Improving a nanobody against a YolD-like protein, one mutation at a time

The target is a YolD-like protein from Bacillaceae. The site of interest combines several beta strands with a loop and the helices on either side of it, and it mixes hydrophobic side chains with acidic ones.

Target sequence: MEKLQRGNKLWEMKFVLPEHTAALKQWREAQDKISKPTLDEQELMEIGHVVMDSLKHELEVNVIYWEDGDFCEVVGVVERVDRYEKYIKLRTEDDILTIKVDCLMSVERV

Starting binder, a nanobody (VHH): QVQLVESGGGLVQAGGSLRLSCVVSGSTLGSSVLGWYRQAPGKQRELVAAIIGLSTRAYVDSVKGRFTISKDNAKKTVYLQMNSLKPEDTADYFCNLRILSGPRPNVWGQGTQVTVSS

Co-folded model of the target and the binder:
């Protein structure tokens, strides 16, 4: 069952048994998960250009990437591109994030 | 509050075309993924096409070359041009907006039915 029949109305008082809340949340999250989207060659080339510009000129970029059924967003500077293992290292405000090249969905100059 | 209203569904013969529209109303902030999903009877809902961030377009393999997603920012409308339709494209089509910042709202439209007859 994709949806709960009784979940259609706003609840003035939340009916909160822990197991009910967790199960509903897990069910909703599973319904919203997607398989990894496929980009065409033009989109992949544009991403590559912006990634290399960030690496070369230390330019900040906004990255949207696919991870585990959803999209994530992060801002940082590309610090490394590994063509053999096919990942990038992105220096963010707090740490260095590793993102696989085939999970990059959008890379845009800030 | 953000609302999505789909239109353009209907009955069409195989090989035909339809254009779906989704009008986005309300305020949106931050980066987003805006696109189309479909659900056939007895199947899970699947992504069909999306615009990720400003301009990245993505498609499920089964529709590549046949469907084109586009948007008109002035009209706050996203379109799905569906060409060379096949009976397996028959489904309920939903517009979806995922905002990737803050509370990460995930908003769905009510859907529009597409039926492709052989």
């Amino acid at each position: 069952m994709e949806k709960l029949q009784r979940g259609n109305k706003l609840w003035e008082m939340k009916f909160v048994l822990p197991e009910h809340t967790a199960a509903l949340k897990q069910w909703r999250e599973a319904q919203d998960k997607i398989s990894k989207p496929t980009l065409d060659e033009q989109e992949l080339m544009e991403i590559g250009h912006v990634v290399m510009d960030s690496l070369k000129h230390e330019l900040e970029v906004n990255v949207i990437y696919w991870e585990d059924g959803d999209f994530c967003e992060v801002v940082g500077v590309v610090e490394r591109v590994d063509r053999y293992e096919k990942y990038i290292k992105l220096r963010t405000e707090d740490d260095i994030l590793t993102i696989k090249v085939d999970c990059l969905m959008s890379v845009e100059r800030v | 509050q953000v609302q999505l209203v789909e239109s353009g569904g209907g009955l069409v013969q195989a090989g035909g075309s339809l254009r779906l529209s989704c009008v986005v109303s309300g305020s949106t902030l931050g980066s987003s993924v805006l696109g189309w999903y479909r659900q056939a009877p007895g199947k899970q809902r699947e992504l069909v096409a999306a615009i990720i961030g400003l301009s990245t377009r993505a498609y499920v393999d089964s529709v590549k070359g046949r469907f084109t997603i586009s948007k008109d920012n002035a009209k706050k409308t996203v379109y799905l041009q569906m060409n060379s339709l096949k009976p397996e494209d028959t489904a309920d089509y939903f517009c979806n907006l995922r905002i990737l910042s803050g509370p990460r709202p995930n908003v769905w439209g009510q859907g529009t039915q597409v039926t492709v007859s052989s």

Residues are numbered sequentially along each chain, not by an antibody scheme. All structures and binding changes described here are computational predictions, not experimental observations.

In the starting complex, the binder's V33 in CDR1, I52 in CDR2 and L100 in CDR3 gather around target F71. CDR2 also reaches target L39, E43, M105 and E108, while the CDR3 arginines R98 and R104 pair with target D70. The binder's framework residues Y37 and L47 rest against the target loop at I34 and P37. Each variant is made from the best design so far, called the reference, and compared with it. The starting design is the first reference.

The variant R98->D, in CDR3, gives a loss of predicted affinity. The arginine forms a salt bridge with target D70, lies against target F71 and hydrogen bonds to the backbone of target D32. Aspartate makes no lasting contact, and the binder also loses the packing of Y37 and the hydrogen bond from N106. A side chain this short probably cannot span the gap, and its negative charge is an unlikely match for acidic neighbors.

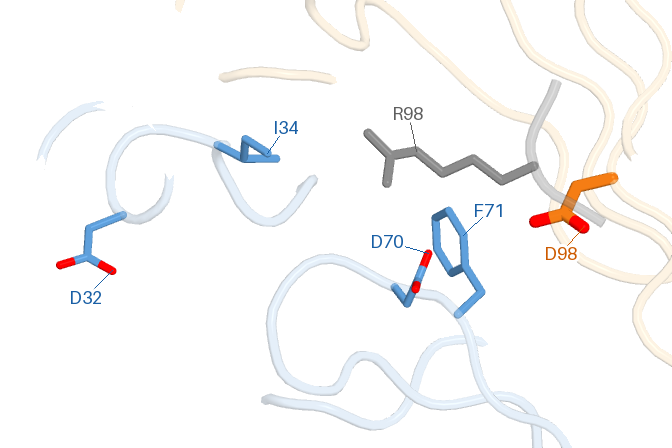
R98->D near target D32, I34, D70 and F71, with the old side chain in gray, the new one in orange and target residues in blue. Dashes in these pictures mark polar contacts in a single prediction; the text counts only contacts that most of the models share.

The predicted affinity conferred by N106->R, also in CDR3, roughly equals that of the reference. Asparagine hydrogen bonds to target D32, whereas arginine leans on D32 and forms a salt bridge with target D70. Contacts shift elsewhere too, with binder R57 gaining a salt bridge to target E43 and binder R98 losing its hydrogen bond. The gains and losses appear to cancel, and the mutation is not kept.

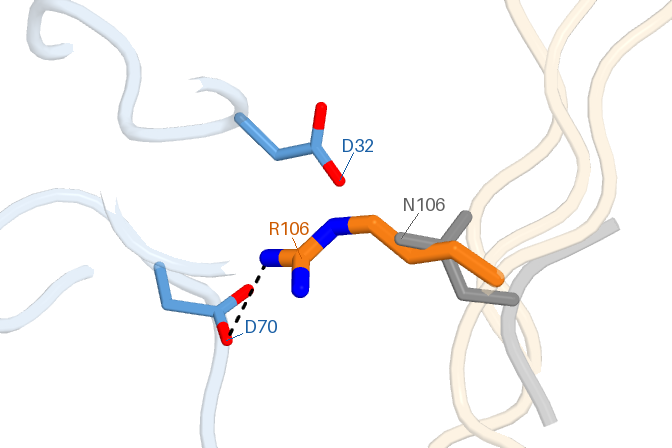
N106->R beside target D32 and D70.

With T56->Q in place in CDR2, the target is predicted to be engaged less well than by the reference. Threonine fits among target L39, E43 and M105 and hydrogen bonds to the M105 backbone. The longer glutamine still touches E43, but lies against target I47 and S106 instead of L39 and M105, without the hydrogen bond. This suggests that a compact side chain with a well-placed hydroxyl is worth more here than extra reach.

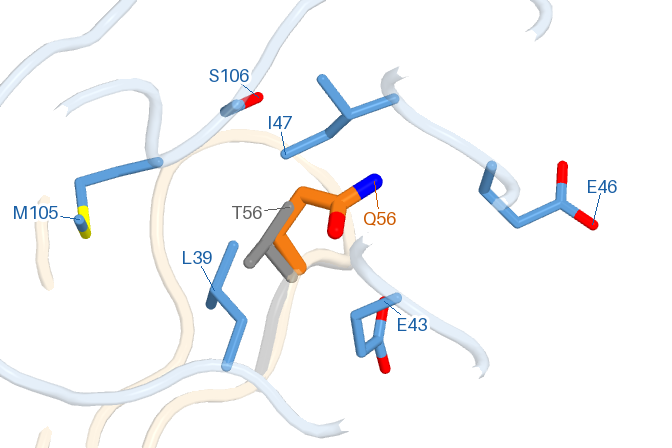
T56->Q among target L39, E43, I47, M105 and S106.

The R98->L variant's modelled grip on the target is about as tight as before. Leucine only grazes target D70 and F71 and can form neither the salt bridge nor the hydrogen bond of arginine. Elsewhere, binder N106 loses its hydrogen bond and binder R57 gains a salt bridge with target E43. A positive charge at position 98 therefore seems dispensable, perhaps because a bulky nonpolar group can cover some of the same space. The reference keeps R98.

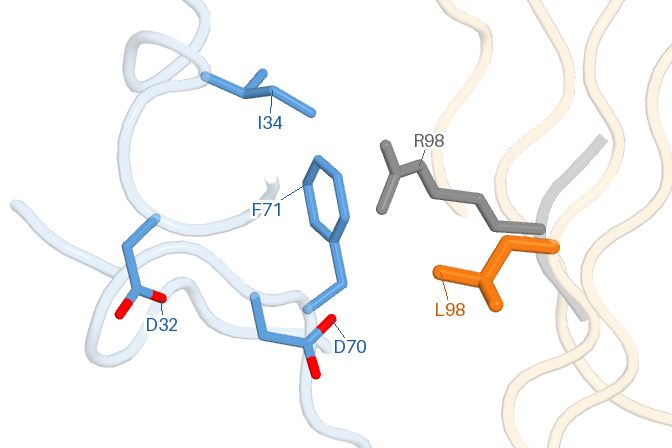
R98->L with target D32, I34, D70 and F71.

For the R98->S variant, binding is expected to decrease sharply relative to the reference. Serine holds none of the arginine's contacts with target D32, D70 and F71, and nothing is gained elsewhere in return. Set beside the leucine result, this points to lost bulk as a likelier cause than lost charge.

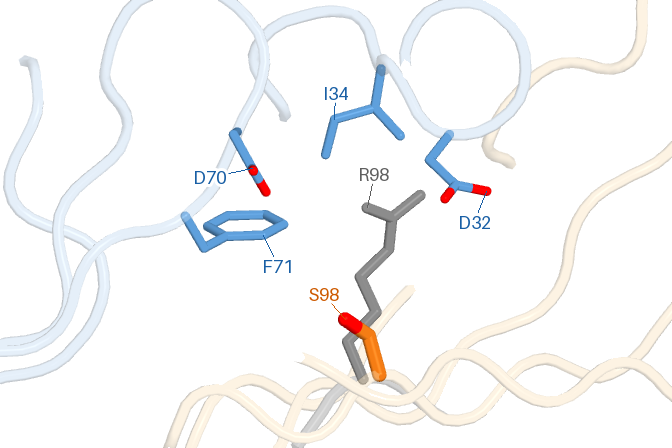
R98->S with target D32, I34, D70 and F71.

Following R98->N, predicted binding is reduced. Asparagine merely brushes target D70 and F71, while binder R104 loses its salt bridge to D70 and binder T56 lets go of target M105. Leucine makes similarly faint contact without a penalty, so the difference may lie in these other losses, or in a small polar amide being a poorer neighbor for the ring of F71.

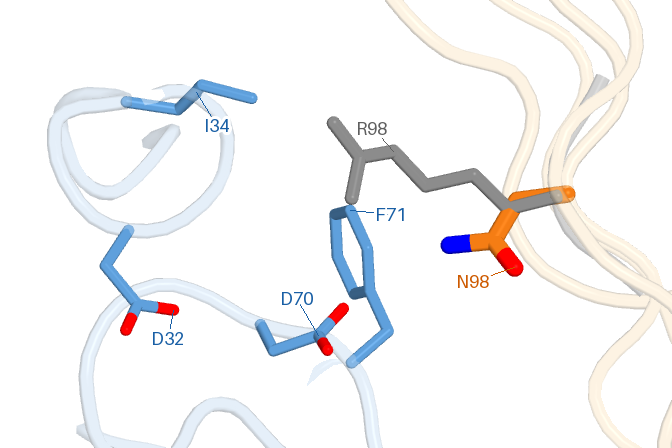
R98->N with target D32, I34, D70 and F71.

The variant R98->Y comes out near parity in predicted affinity. Tyrosine lies against target I34, D70 and F71 and hydrogen bonds to D70 and the F71 backbone. Among other shifts, binder I52 leaves F71 and binder R104 loses its salt bridge, which may offset the new contacts. The substitutions tried here suggest that the position accepts long or bulky side chains of varied chemistry and disfavors short polar ones. R98 stays.

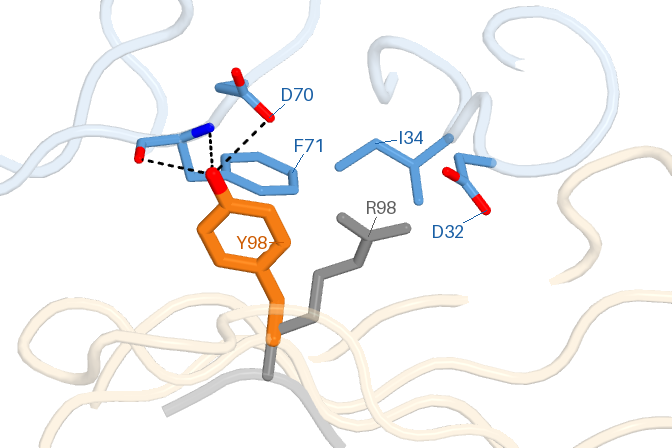
R98->Y with target D32, I34, D70 and F71.

The computed affinity conferred by S32->T, in CDR1, exceeds that of the reference. Neither residue is in sustained contact with the target, and the only other change is the loss of a backbone hydrogen bond between binder Y59 and target T38, so the contacts do not explain the gain. The branched threonine might steady the shape of CDR1, but that is conjecture. S32->T is carried forward in the new reference.

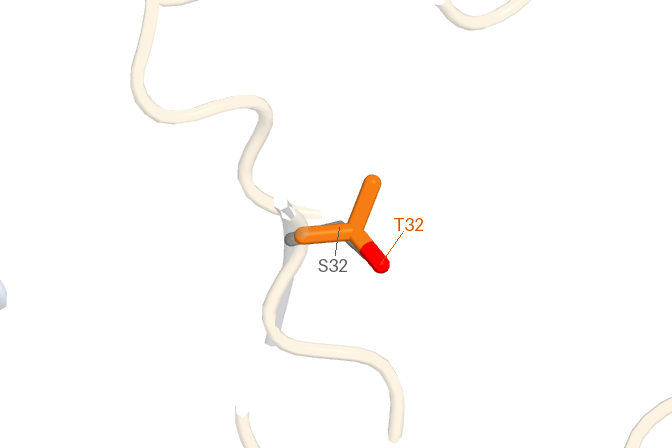
S32->T, with no target residue near enough to be drawn.

With S31->T added next door, the target is expected to be held less well than by the reference. Serine hydrogen bonds to both N62 and E73 on the target's strands. Threonine keeps the bond to E73 and packs against target I64 and E73, but gives up N62, and binder L54 loses its backbone hydrogen bond to target E108. The added methyl group probably keeps the hydroxyl from serving both partners.

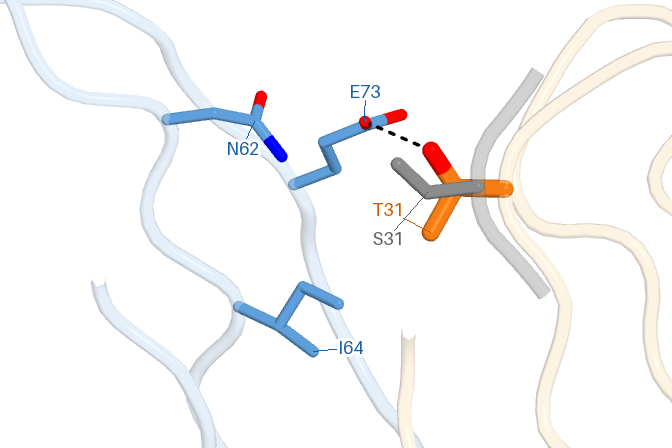
S31->T facing target N62, I64 and E73.

The L100->F variant's predicted grip on the target is tighter than before. In CDR3, leucine covers target I64, F71 and E73, and phenylalanine keeps these while extending to target C72. A broad, flat ring plausibly suits this partly hydrophobic strand surface. Binder A58 and L47 also pick up packing against the target loop, and binder R57 gains a salt bridge with target E43. The improvement comes even though binder R98 loses contact with target D32 and F71 and binder R104 loses its salt bridge. The reference now carries S32->T/L100->F.

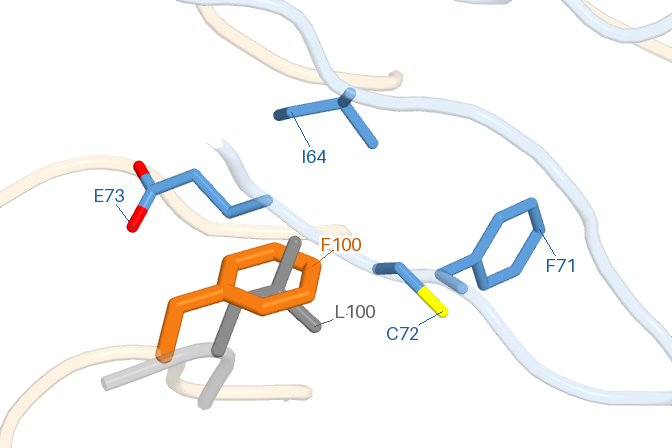
L100->F against target I64, F71, C72 and E73.

When S31->T is tried on this new reference, binding is expected to fall steeply. Threonine again touches target I64 and bonds to target E73 while losing target N62. This time binder T56 also parts from target M105, and the salt bridge of binder R57 disappears, which may account for the larger penalty. In both backgrounds, extra packing seems a poor trade for the hydrogen bonding of serine.

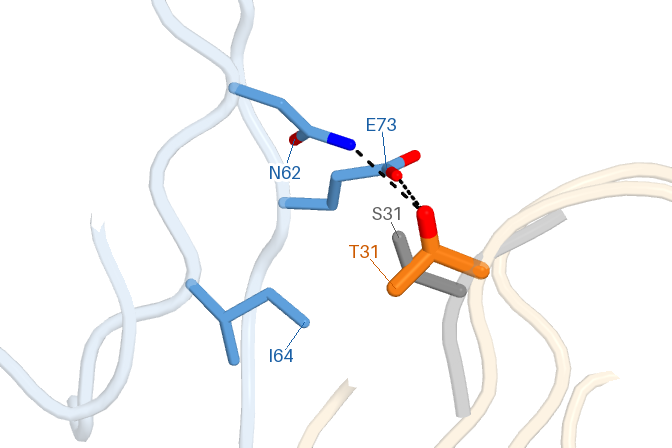
S31->T with target N62, I64 and E73.

Following N106->R on the same reference, modelled binding is reduced. By now the asparagine has no persistent contact with the target, and arginine adds a salt bridge to target D70, so the contacts alone do not account for the decline. The bridge brings no net benefit in either background, perhaps because binder R98 and R104 already supply positive charge nearby. A mutation that is neutral in one design can be costly in a close relative.

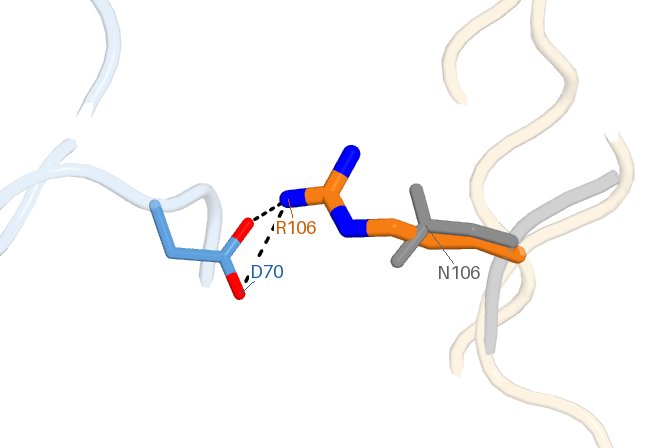
N106->R beside target D70.

The variant A58->F, in CDR2, brings a gain in predicted affinity. Alanine reaches only P37 of the target loop, whereas phenylalanine lies along P37, T38 and L39. Proline and leucine offer good nonpolar surfaces for an aromatic ring. Burying them apparently outweighs what the binder gives up, namely the packing of L47 on target P37, the salt bridge of R57 and a backbone hydrogen bond from Y59 that comes and goes between models. The reference becomes S32->T/A58->F/L100->F.

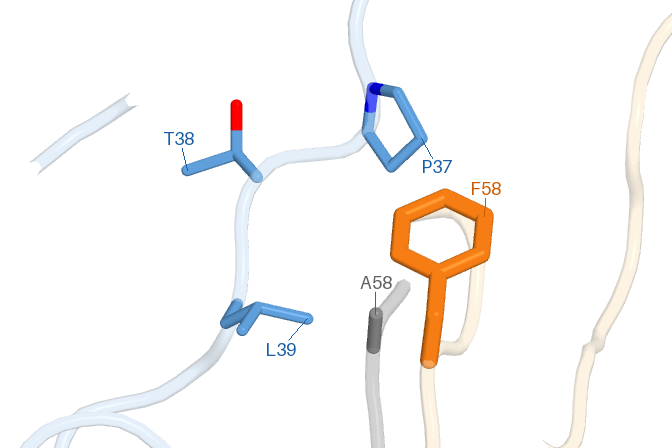
A58->F alongside target P37, T38 and L39.

The predicted affinity conferred by F58->L trails that of the reference by a wide margin. Leucine still meets target P37 and L39 but no longer T38, and a new contact between binder I52 and target S106 does not make up for the change. Since both alanine and leucine fare worse than phenylalanine, the size and flat shape of the ring probably matter beyond simple hydrophobicity.

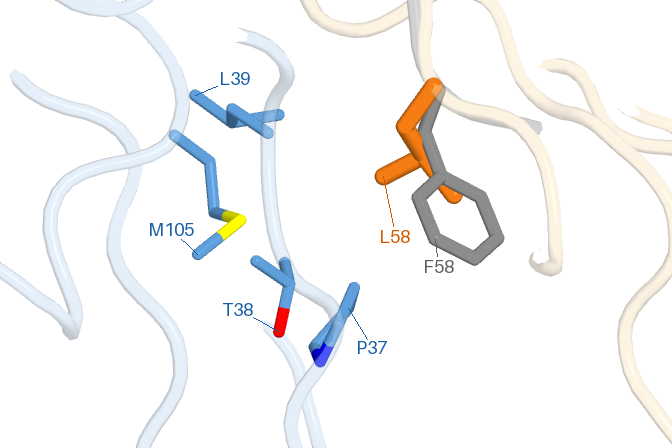
F58->L with target P37, T38, L39 and M105.

With G53->L in place in CDR2, the target is predicted to be engaged far less well than by the reference. Glycine only skims target I64, S106 and E108. Leucine presses against target N62, I64 and E108, and the binder's framework gains some contacts, but binder T56 loses target L39 and M105, including the backbone hydrogen bond. The added bulk may push CDR2 out of its seat.

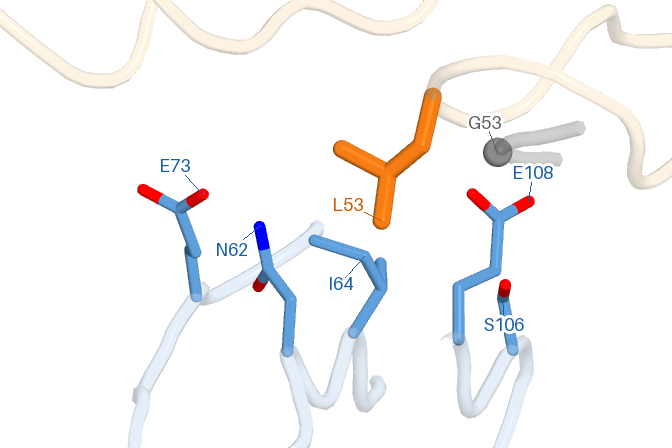
G53->L among target N62, I64, E73, S106 and E108.

The G53->Y variant's computed grip on the target is much looser than that of the reference. Tyrosine rests on target N62 and E108, and new contacts appear elsewhere, yet binder T56 again loses target M105 and binder L54 loses its backbone hydrogen bond to E108. Both large replacements disturb the same loop, which suggests that it needs either the small size of glycine or its unusual backbone freedom.

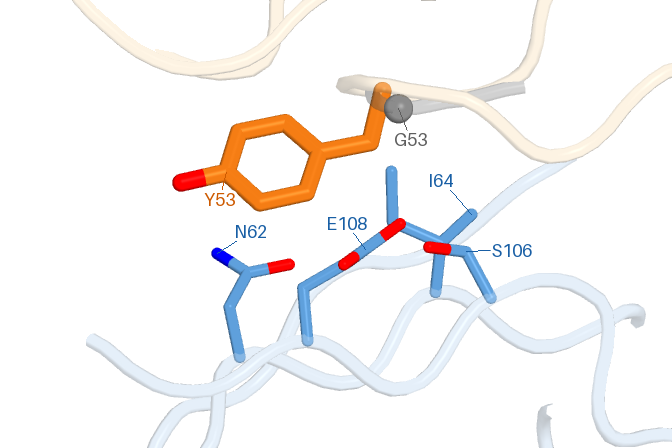
G53->Y among target N62, I64, S106 and E108.

For the L54->R variant, also in CDR2, binding is expected to stay about level with the reference. Both residues lie against target E108 and hydrogen bond to it through their own backbone, and arginine forms no salt bridge despite the nearby acid. An interaction made by the main chain would explain why this exchange matters so little. L54 is retained.

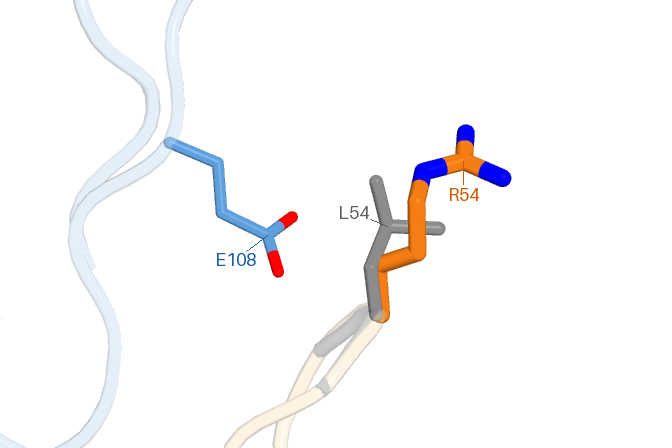
L54->R beside target E108.

The best design overall carries S32->T/A58->F/L100->F. It is predicted to bind far better than the starting nanobody, and its interface is modelled with confidence.

Final sequence: QVQLVESGGGLVQAGGSLRLSCVVSGSTLGSTVLGWYRQAPGKQRELVAAIIGLSTRFYVDSVKGRFTISKDNAKKTVYLQMNSLKPEDTADYFCNLRIFSGPRPNVWGQGTQVTVSS

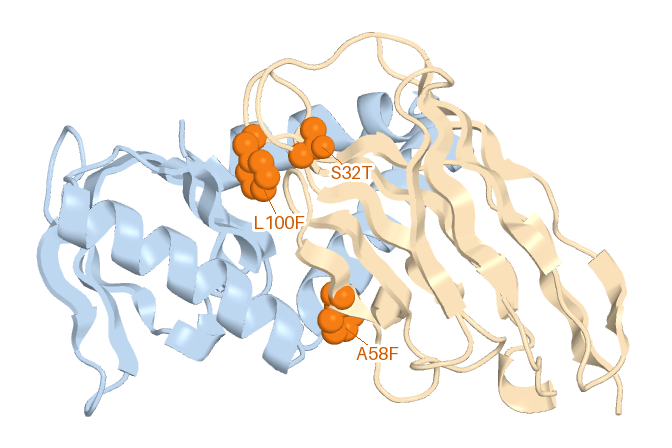
The whole final complex, with the target in pale blue, the binder in pale orange and the side chains that differ from the start as orange spheres.

Against this target, the predictions favor aromatic packing on two surfaces: binder F58 along the target loop from P37 to L39, and binder F100 across target I64, F71, C72 and E73. The binder's V33, I52 and Y37 add further packing, though they were not varied. Threonine is preferred to serine at binder position 32, for reasons the contacts do not reveal.

Where the fit is close, the predictions favor small binder residues: S31 to hydrogen bond with target N62 and E73, glycine at 53, and T56 to hold target M105, a contact whose loss always accompanies weaker predicted binding. Binder position 98 needs a substantial side chain, with arginine, leucine and tyrosine doing about equally well, and position 54 accepts leucine or arginine while its backbone bonds to target E108. The changes to avoid in the binder are short polar residues at 98, bulk at 53, threonine at 31, glutamine at 56 and loss of the ring at 58. Although the site is rich in acidic residues, extra arginines at binder positions 54 and 106 bring no predicted gain.